# Fitting a helical minibinder to a pentapeptide repeat protein

The site on this pentapeptide repeat-containing protein from Enterobacterales poses a mixed chemical problem. It is built mostly from loops, where aromatic and aliphatic side chains lie beside charged and polar ones. A binder has to cover the greasy surface without stranding those polar neighbors away from water. Ours is a helical minibinder of 87 residues.

Target sequence: MSAHHLLPVNQWSNTMNLSQLEIILRAHKIWVRSEGQKGKRADLSFMDLRGAPLDNADLTRAIMIGANLQGASLNNTLLCRAFMPFADLSGTTLLNTDFSHAKLMAANLRDADMRTARLEGADLQGAMTGGTRLPDSSTKASLKMVVIEILVIRR

Starting binder sequence: MSRLQKRIVKRALEKLKDYAKHVGIEDDLEEIVKEIVEEFPDGNPVKIFKFLREKLADYGLSDIQIKWIAMKIVHGIFEVKKEAAKE

Backbone model:
């Protein structure tokens, strides 16, 4: 059976090694600190980042469309205003991860541990949240508006 | 269509060229992308996904395949808008 013949792995996720990731993160940090004047904004879209060591990274405003972050560690990671629709964050650890104003539309958050994540202003429209451990805080109201749409795409 | 919208359509079709041929939607793709760009100028991923699922219903594609197509269109929209903002 050939599901992978119908969805090319190379187009879904790109292979990434730690050296390439380090170069991208260094350039991005300069880009953030210089308000876009120096360095280069990270574009990790479609990258295979499963298990990547991203703790404490500054990914503020990073571009991560469809990035595969399954099982990655993103503790104390800044993802403020990141553009990451369709990102796969299933099973991630997200302790103290800052998603403030991040675009997480249609992201996969199943089984992610978000109990201490900051979600103020985040757009979670259509995100998958089965088994997700969510903050108990007042931010639940914004999550309710977004969660319900993705659950109806199964057939 | 505006000049910006035409750039978006071209970009999205470039990103999908090989995949559209692979899954057999090549003949209908350009018109579907034009409709998406006109209907959803903000590039809303959920609306684009739902639209594609409806428009491609007769092609027998899985939701994973539809999602991948949506992702490439959203990427094209983002790239062109980012380029235009620097001009």
């Amino acid at each position: 059976m050939s599901a992978h013949h119908l969805l090319p792995v190379n187009q879904w996720s790109n292979t990434m090694n730690l050296s390439q990731l380090e170069i991208i993160l260094r350039a991005h940090k300069i880009w953030v600190r210089s308000e876009g004047q120096k360095g280069k904004r990270a574009d990790l879209s479609f990258m295979d980042l499963r298990g990547a060591p991203l703790d404490n990274a500054d990914l503020t405003r990073a571009i991560m469309i469809g990035a595969n972050l399954q099982g990655a560690s993103l503790n104390n990671t800044l993802l403020c205003r990141a553009f990451m629709p369709f990102a796969d964050l299933s099973g991630t650890t997200l302790l103290n991860t800052d998603f403030s104003h991040a675009k997480l539309m249609a992201a996969n958050l199943r089984d992610a541990d978000m109990r201490t994540a900051r979600l103020e202003g985040a757009d979670l429209q259509g995100a998958m949240t089965g088994g997700t451990r969510l903050p108990d805080s007042s931010t639940k109201a914004s999550l309710k508006m977004v969660v319900i749409e993705i659950l109806v795409i199964r057939r | 269509m505006s000049r910006l919208q035409k750039r978006i359509v071209k970009r999205a079709l470039e990103k999908l060229k090989d995949y559209a041929k692979h899954v057999g939607i090549e003949d209908d793709l350009e018109e579907i992308v034009k409709e998406i760009v006109e209907e959803f100028p903000d590039g809303n991923p959920v609306k684009i996904f739902k639209f594609l699922r409806e428009k491609l219903a007769d092609y027998g594609l899985s939701d994973i395949q539809i999602k991948w197509i949506a992702m490439k269109i959203v990427h094209g929209i983002f790239e062109v808008k980012k380029e235009a903002a620097k001009e």

However plausible they look, the structures and binding effects here are computed, not measured. Each trial alters the running best, which at first is the starting binder.

## Trial 1: Y to F at position 19

With Y to F at position 19, the binder is predicted to hold the target less firmly. Y19, in helix 1, rests against target P8. Phenylalanine lacks only the hydroxyl, but the variant cannot be placed reliably on the target, so that group's role remains unclear.

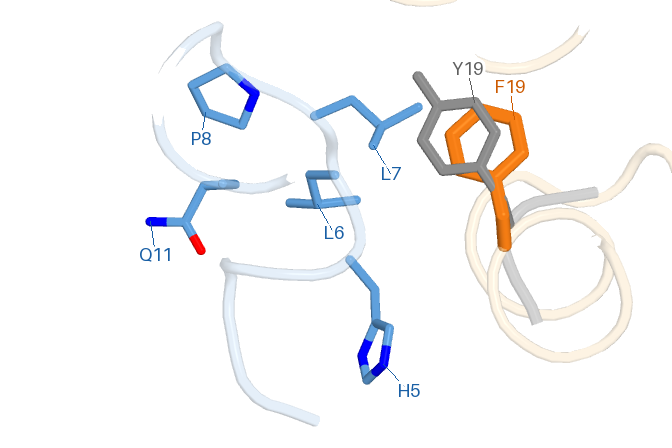
Y to F at position 19, with the old side chain in gray, the new in orange, and target H5, L6, L7, P8 and Q11 in blue. Only one of the repeated predictions is pictured each time, with dashes for its possible hydrogen bonds; the text counts only contacts that most of the models share.

## Trial 2: M to A at position 71

The variant with M to A at position 71 is modelled to engage the target far more strongly than the running best. In helix 4, M71 touches target F46, G66 and F86, and alanine keeps both rings. The binder resettles, bringing its F49 onto target L151 and its A70 onto target F86. Methionine probably props the surfaces apart, and this swap is carried forward.

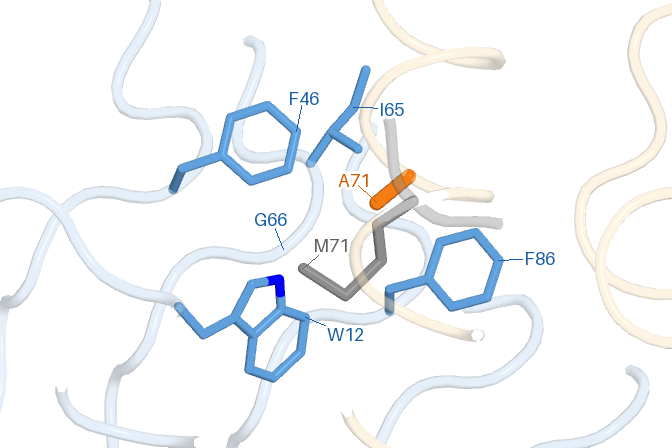
M to A at position 71, with target F46, G66 and F86.

## Trial 3: K to V at position 67

In the predictions, K to V at position 67 appears to compromise binding severely. K67, in helix 4, lies against target F86, while the variant finds no dependable placement. Lysine's long hydrocarbon stem can cover an aromatic ring, which short, branched valine may fail to reach.

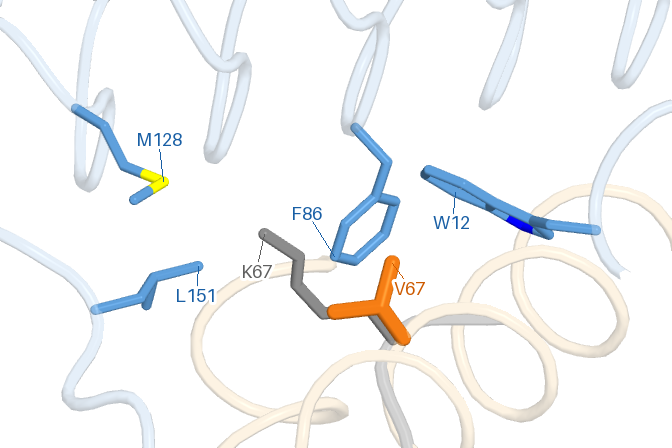
K to V at position 67, laid onto the earlier pose, with target W12, F86, M128 and L151.

## Trial 4: F to L at position 78

Set against the running best, the variant with F to L at position 78 has far inferior predicted binding. F78, further along helix 4, sits on target I63 and F83. No convincing complex emerges with leucine, which suggests that this patch needs a broad, flat ring as well as hydrophobicity.

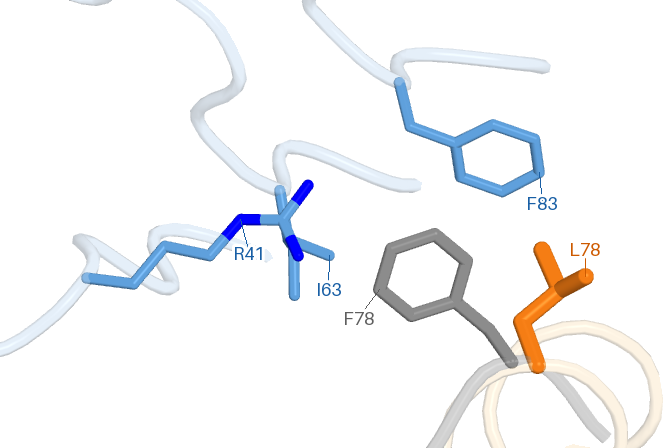
F to L at position 78, with target R41, I63 and F83.

## Trial 5: A to T at position 71

With A to T at position 71, the binder is expected to hold the target much less firmly. A71 nestles against target F46 and F86. The variant's placement is uncertain, but threonine would plausibly force a branch and a hydroxyl into a tight, nonpolar space.

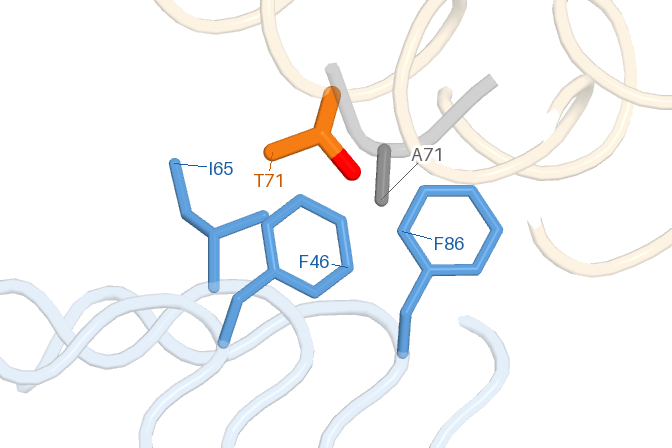
A to T at position 71, with target F46, I65 and F86.

## Trial 6: H to L at position 75

The variant with H to L at position 75 is computed to engage the target far less strongly than the running best. H75, in helix 4, hydrogen-bonds to target D43 and touches target S45, F46 and I65. Leucine meets target I65 and F83 as the binder moves, trading contacts elsewhere. It cannot form the hydrogen bond, a likely part of the cost.

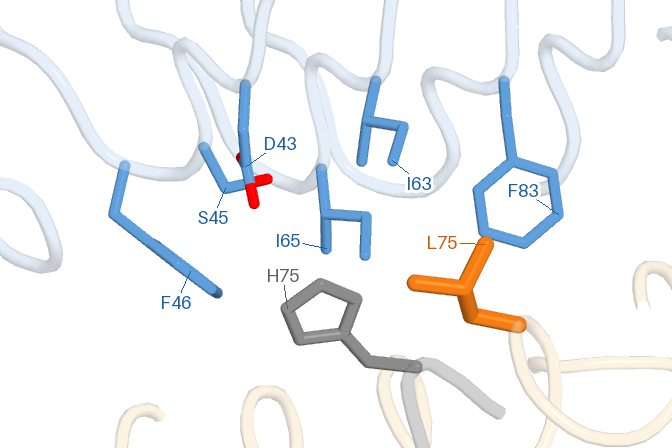
H to L at position 75, with target D43, S45, F46, I65 and F83.

## Trial 7: N to V at position 44 and R to P at position 53

Together, N to V at position 44 and R to P at position 53 appear to compromise predicted binding badly. The binder's loop residue N44 hydrogen-bonds to target Q125, and R53, in helix 3, grazes target L151 and V152. The variant has no trustworthy bound arrangement. Valine lacks the bonding amide and proline may disrupt the helix, but their effects cannot be separated.

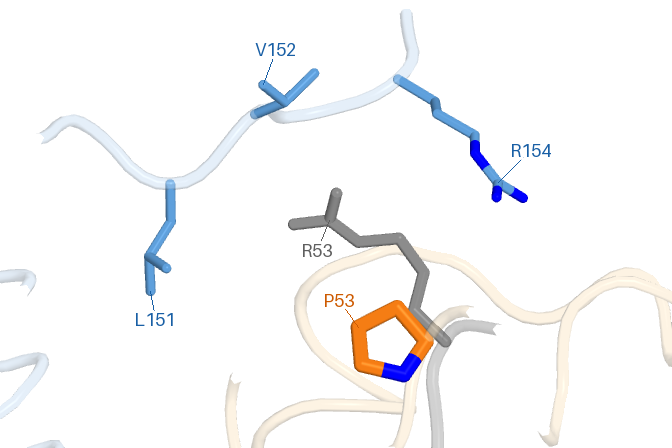
R to P at position 53, laid onto the earlier pose, with target L151, V152 and R154.

## Trial 8: V to H at position 23 and I to N at position 64

Compared with the running best, the variant with V to H at position 23 and I to N at position 64 shows superior predicted binding. These positions, in helices 1 and 4, make no lasting target contact before or after. The binder shifts and its F49 leaves target L151, so the contacts do not explain the gain. Both swaps are kept, with neither credited alone.

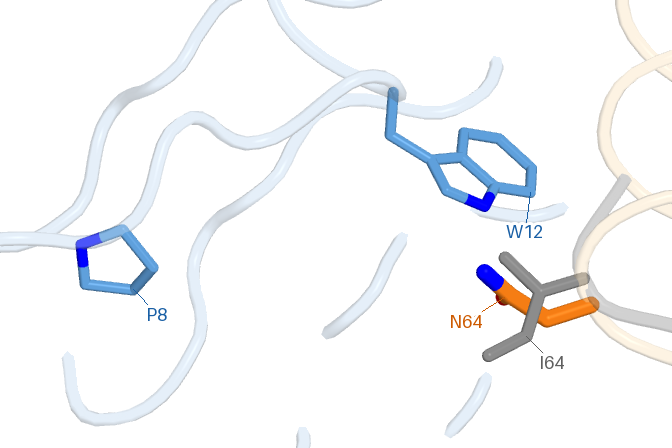
I to N at position 64, with target P8 and W12.

## Trial 9: P to A at position 45

With P to A at position 45, the modelled binder holds the target far less firmly. At the start of helix 3, P45 fits against target P85, F86 and M105, of which alanine reaches only F86. As the binder moves, its H75 loses the hydrogen bond to target D43 and its F78 leaves target F83. The proline ring seems to help seat the whole interface.

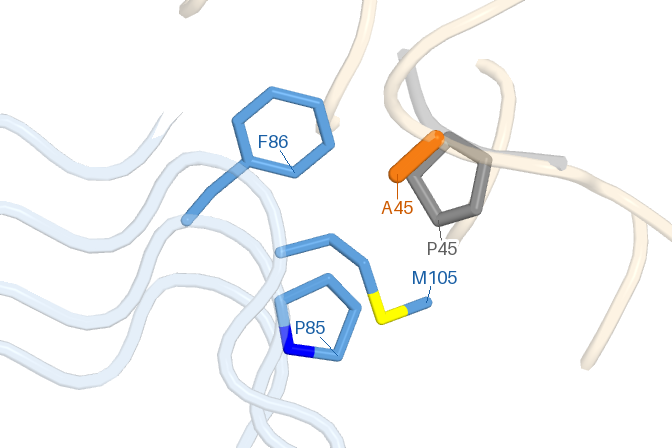
P to A at position 45, with target P85, F86 and M105.

## Trial 10: F to D at position 78

The variant with F to D at position 78 is predicted to engage the target much less strongly than the running best. Packing against target I63 and F83 gives way, in an altered pose, to a salt bridge with target K103 and an approach to the like-charged target D123. The ion pair apparently cannot repay the lost ring and the repulsion.

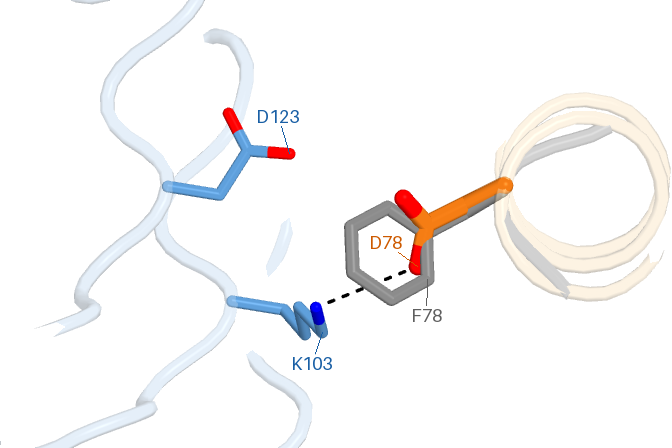
F to D at position 78, the old binder laid onto the new pose, with target K103 and D123.

## Trial 11: K to E at position 82

In the calculations, K to E at position 82 appears to boost binding. K82, late in helix 4, only brushes target I63, whereas glutamate forms a salt bridge with target R41. The binder adjusts, pairing its K50 with target E149 while its H75 leaves target S45. Better charge matching is the likely benefit, and the swap joins the running best.

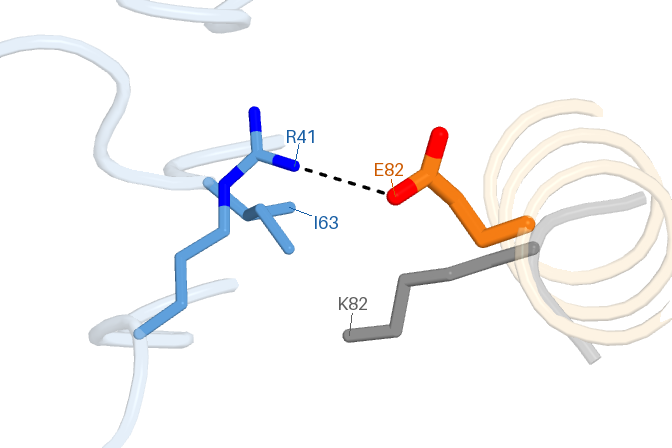
K to E at position 82, with target R41 and I63.

## Trial 12: E to Y at position 79

Against the running best, the variant with E to Y at position 79 has inferior computed binding. E79, in helix 4, sits near the like-charged target D43, and tyrosine makes no persistent contact. Removing a repulsion ought to help, but the bridge from binder K50 to target E149 also disappears, which may outweigh that relief.

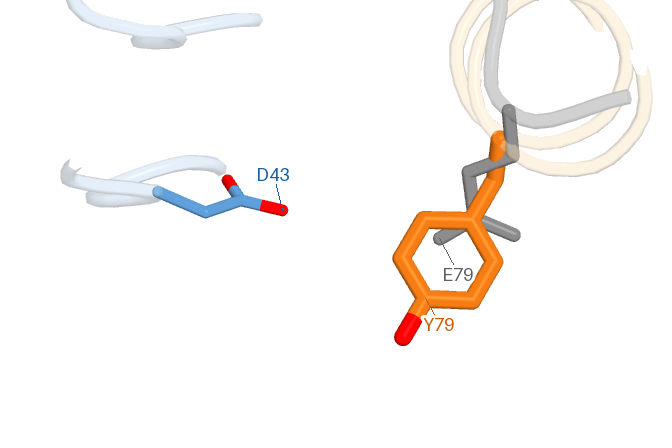
E to Y at position 79, with target D43.

## Trial 13: F to I at position 78

With F to I at position 78, the binder is predicted to hold the target far less firmly. Isoleucine keeps target F83 but loses target I63. The binder repositions and gains some packing elsewhere, yet its H75 leaves target F46 and its K50 parts from target E149. Like leucine, isoleucine seems a poor substitute for the ring.

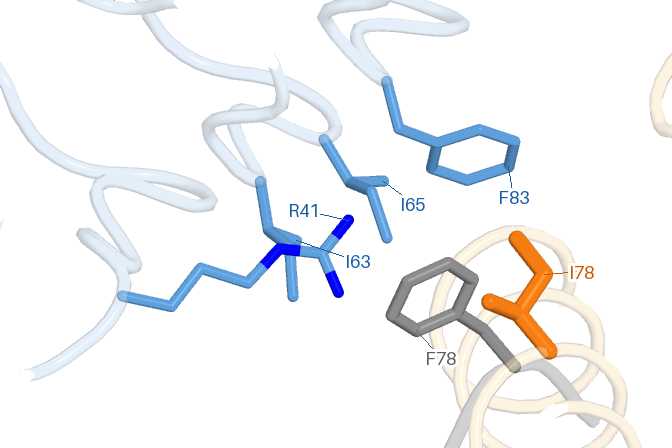
F to I at position 78, with target R41, I63, I65 and F83.

## Trial 14: P to W at position 45

The variant with P to W at position 45 is expected to engage the target far less strongly than the running best. Proline's fit against target P85, F86 and M105 is replaced by no well-defined complex. Since alanine also fares badly, proline's compact shape probably matters more than sheer surface area.

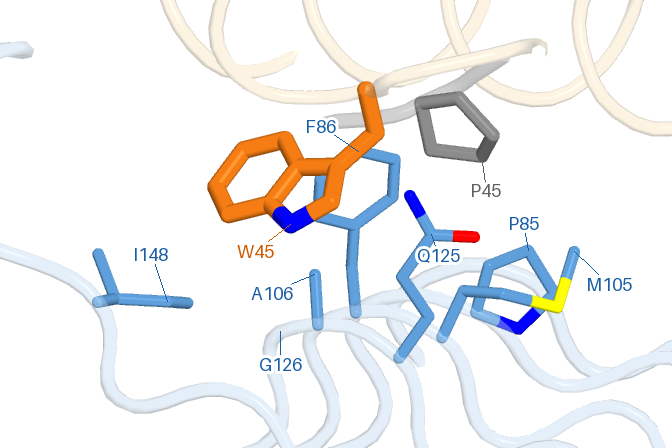
P to W at position 45, with target P85, F86, M105 and Q125.

## Trial 15: A to V at position 71

As modelled, A to V at position 71 appears to compromise binding greatly. Valine keeps alanine's contacts with target F46 and F86 and adds target I65, so lost contacts are not the explanation. Methionine, threonine and valine all trail alanine, which points to a limit on size.

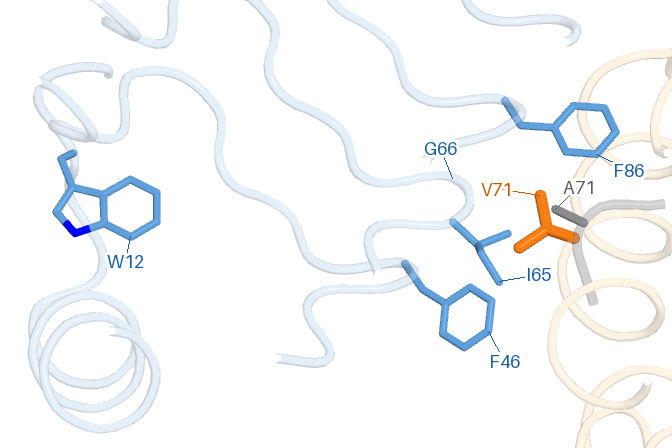
A to V at position 71, with target F46, I65 and F86.

## Trial 16: F to D at position 78, alongside E82

Set against a running best that now carries E82, F to D at position 78 again gives far inferior predicted binding. Where the ring covers target I63 and F83, aspartate merely skims target R41 and F83. The binder shifts and exchanges contacts, with its H75 coming off target F46. A small, charged group seems ill suited to this greasy patch.

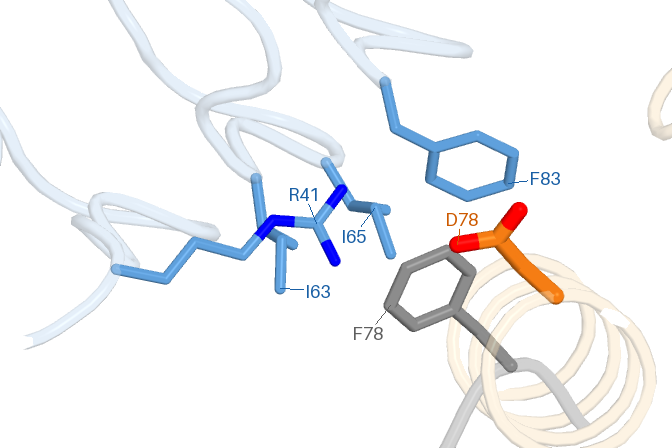
F to D at position 78, with target R41, I63, I65 and F83.

## Trial 17: D to M at position 63 and E to D at position 82

With D to M at position 63 and E to D at position 82, the binder is computed to hold the target about as firmly. In helix 4, D63 hardly reaches target I153, while methionine settles on target V152. The shorter D82 only grazes target R41, losing that salt bridge, and binder K50 parts from target E149. Gains and losses may cancel, and neither swap is kept.

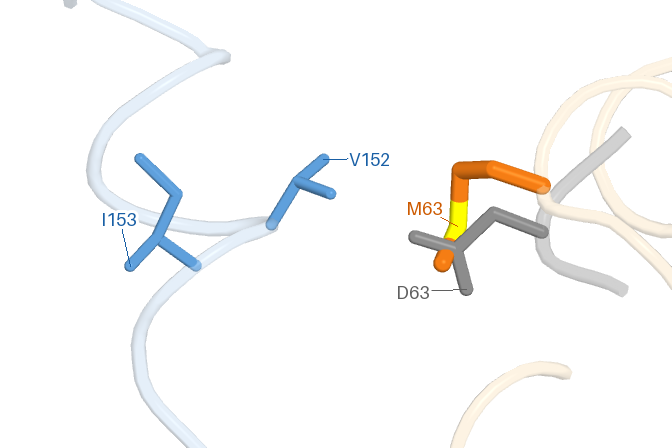
D to M at position 63, with target V152 and I153.

## Trial 18: A to S at position 70

The variant with A to S at position 70 is predicted to engage the target about as strongly as the running best. Both side chains touch target F86 from helix 4, so there seems to be room for a hydroxyl. The running best keeps alanine.

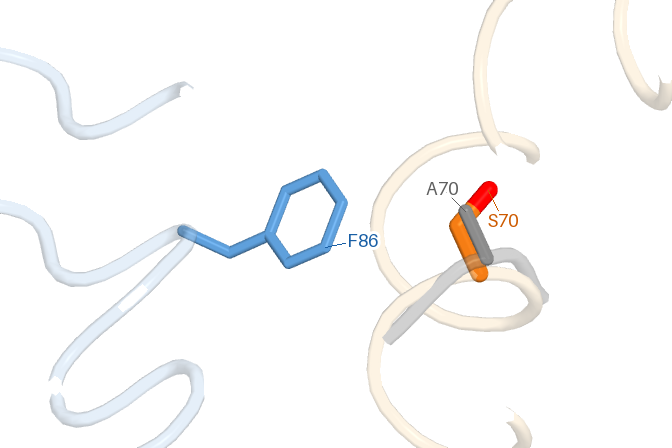
A to S at position 70, with target F86.

## The best design overall

The best design is the variant from trial 11, with far better predicted binding than the start and a confidently modelled interface. It carries V to H at position 23, I to N at position 64, M to A at position 71 and K to E at position 82.

Final binder sequence: MSRLQKRIVKRALEKLKDYAKHHGIEDDLEEIVKEIVEEFPDGNPVKIFKFLREKLADYGLSDNQIKWIAAKIVHGIFEVKEEAAKE

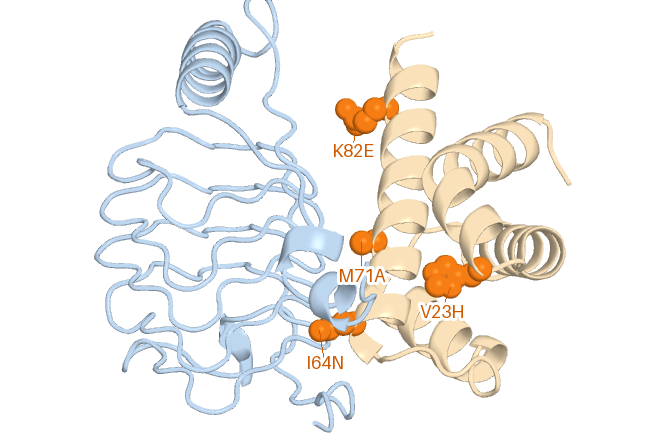
The final complex, with the target pale blue, the binder pale orange and the side chains that differ from the start as orange spheres.

## What this target wants from a binder

The predictions favor a binder that lays helices 3 and 4 closely over the target's F46, F83 and F86. On the binder, that means proline at 45 against target P85, F86 and M105, a long side chain such as lysine at 67 across target F86, and phenylalanine at 78 on target I63 and F83. Position 71 does best with alanine, while position 70 accepts alanine or serine.

Around this core, the models favor matched polar partners, with histidine at 75 bonding to target D43 and glutamate at 82 reaching target R41. The bridge from binder K50 to target E149 may contribute, though no swap tests it directly. Binder H23 and N64 are favored as a pair, for reasons the contacts leave open.

The predictions argue against enlarging position 71, replacing P45, putting an aliphatic or acidic residue at 78, or using valine at 67 or leucine at 75. They also disfavor valine at 44 combined with proline at 53 and, less strongly, tyrosine at 79. At this site, shape and well-placed polar groups appear to count for more than added hydrophobic bulk.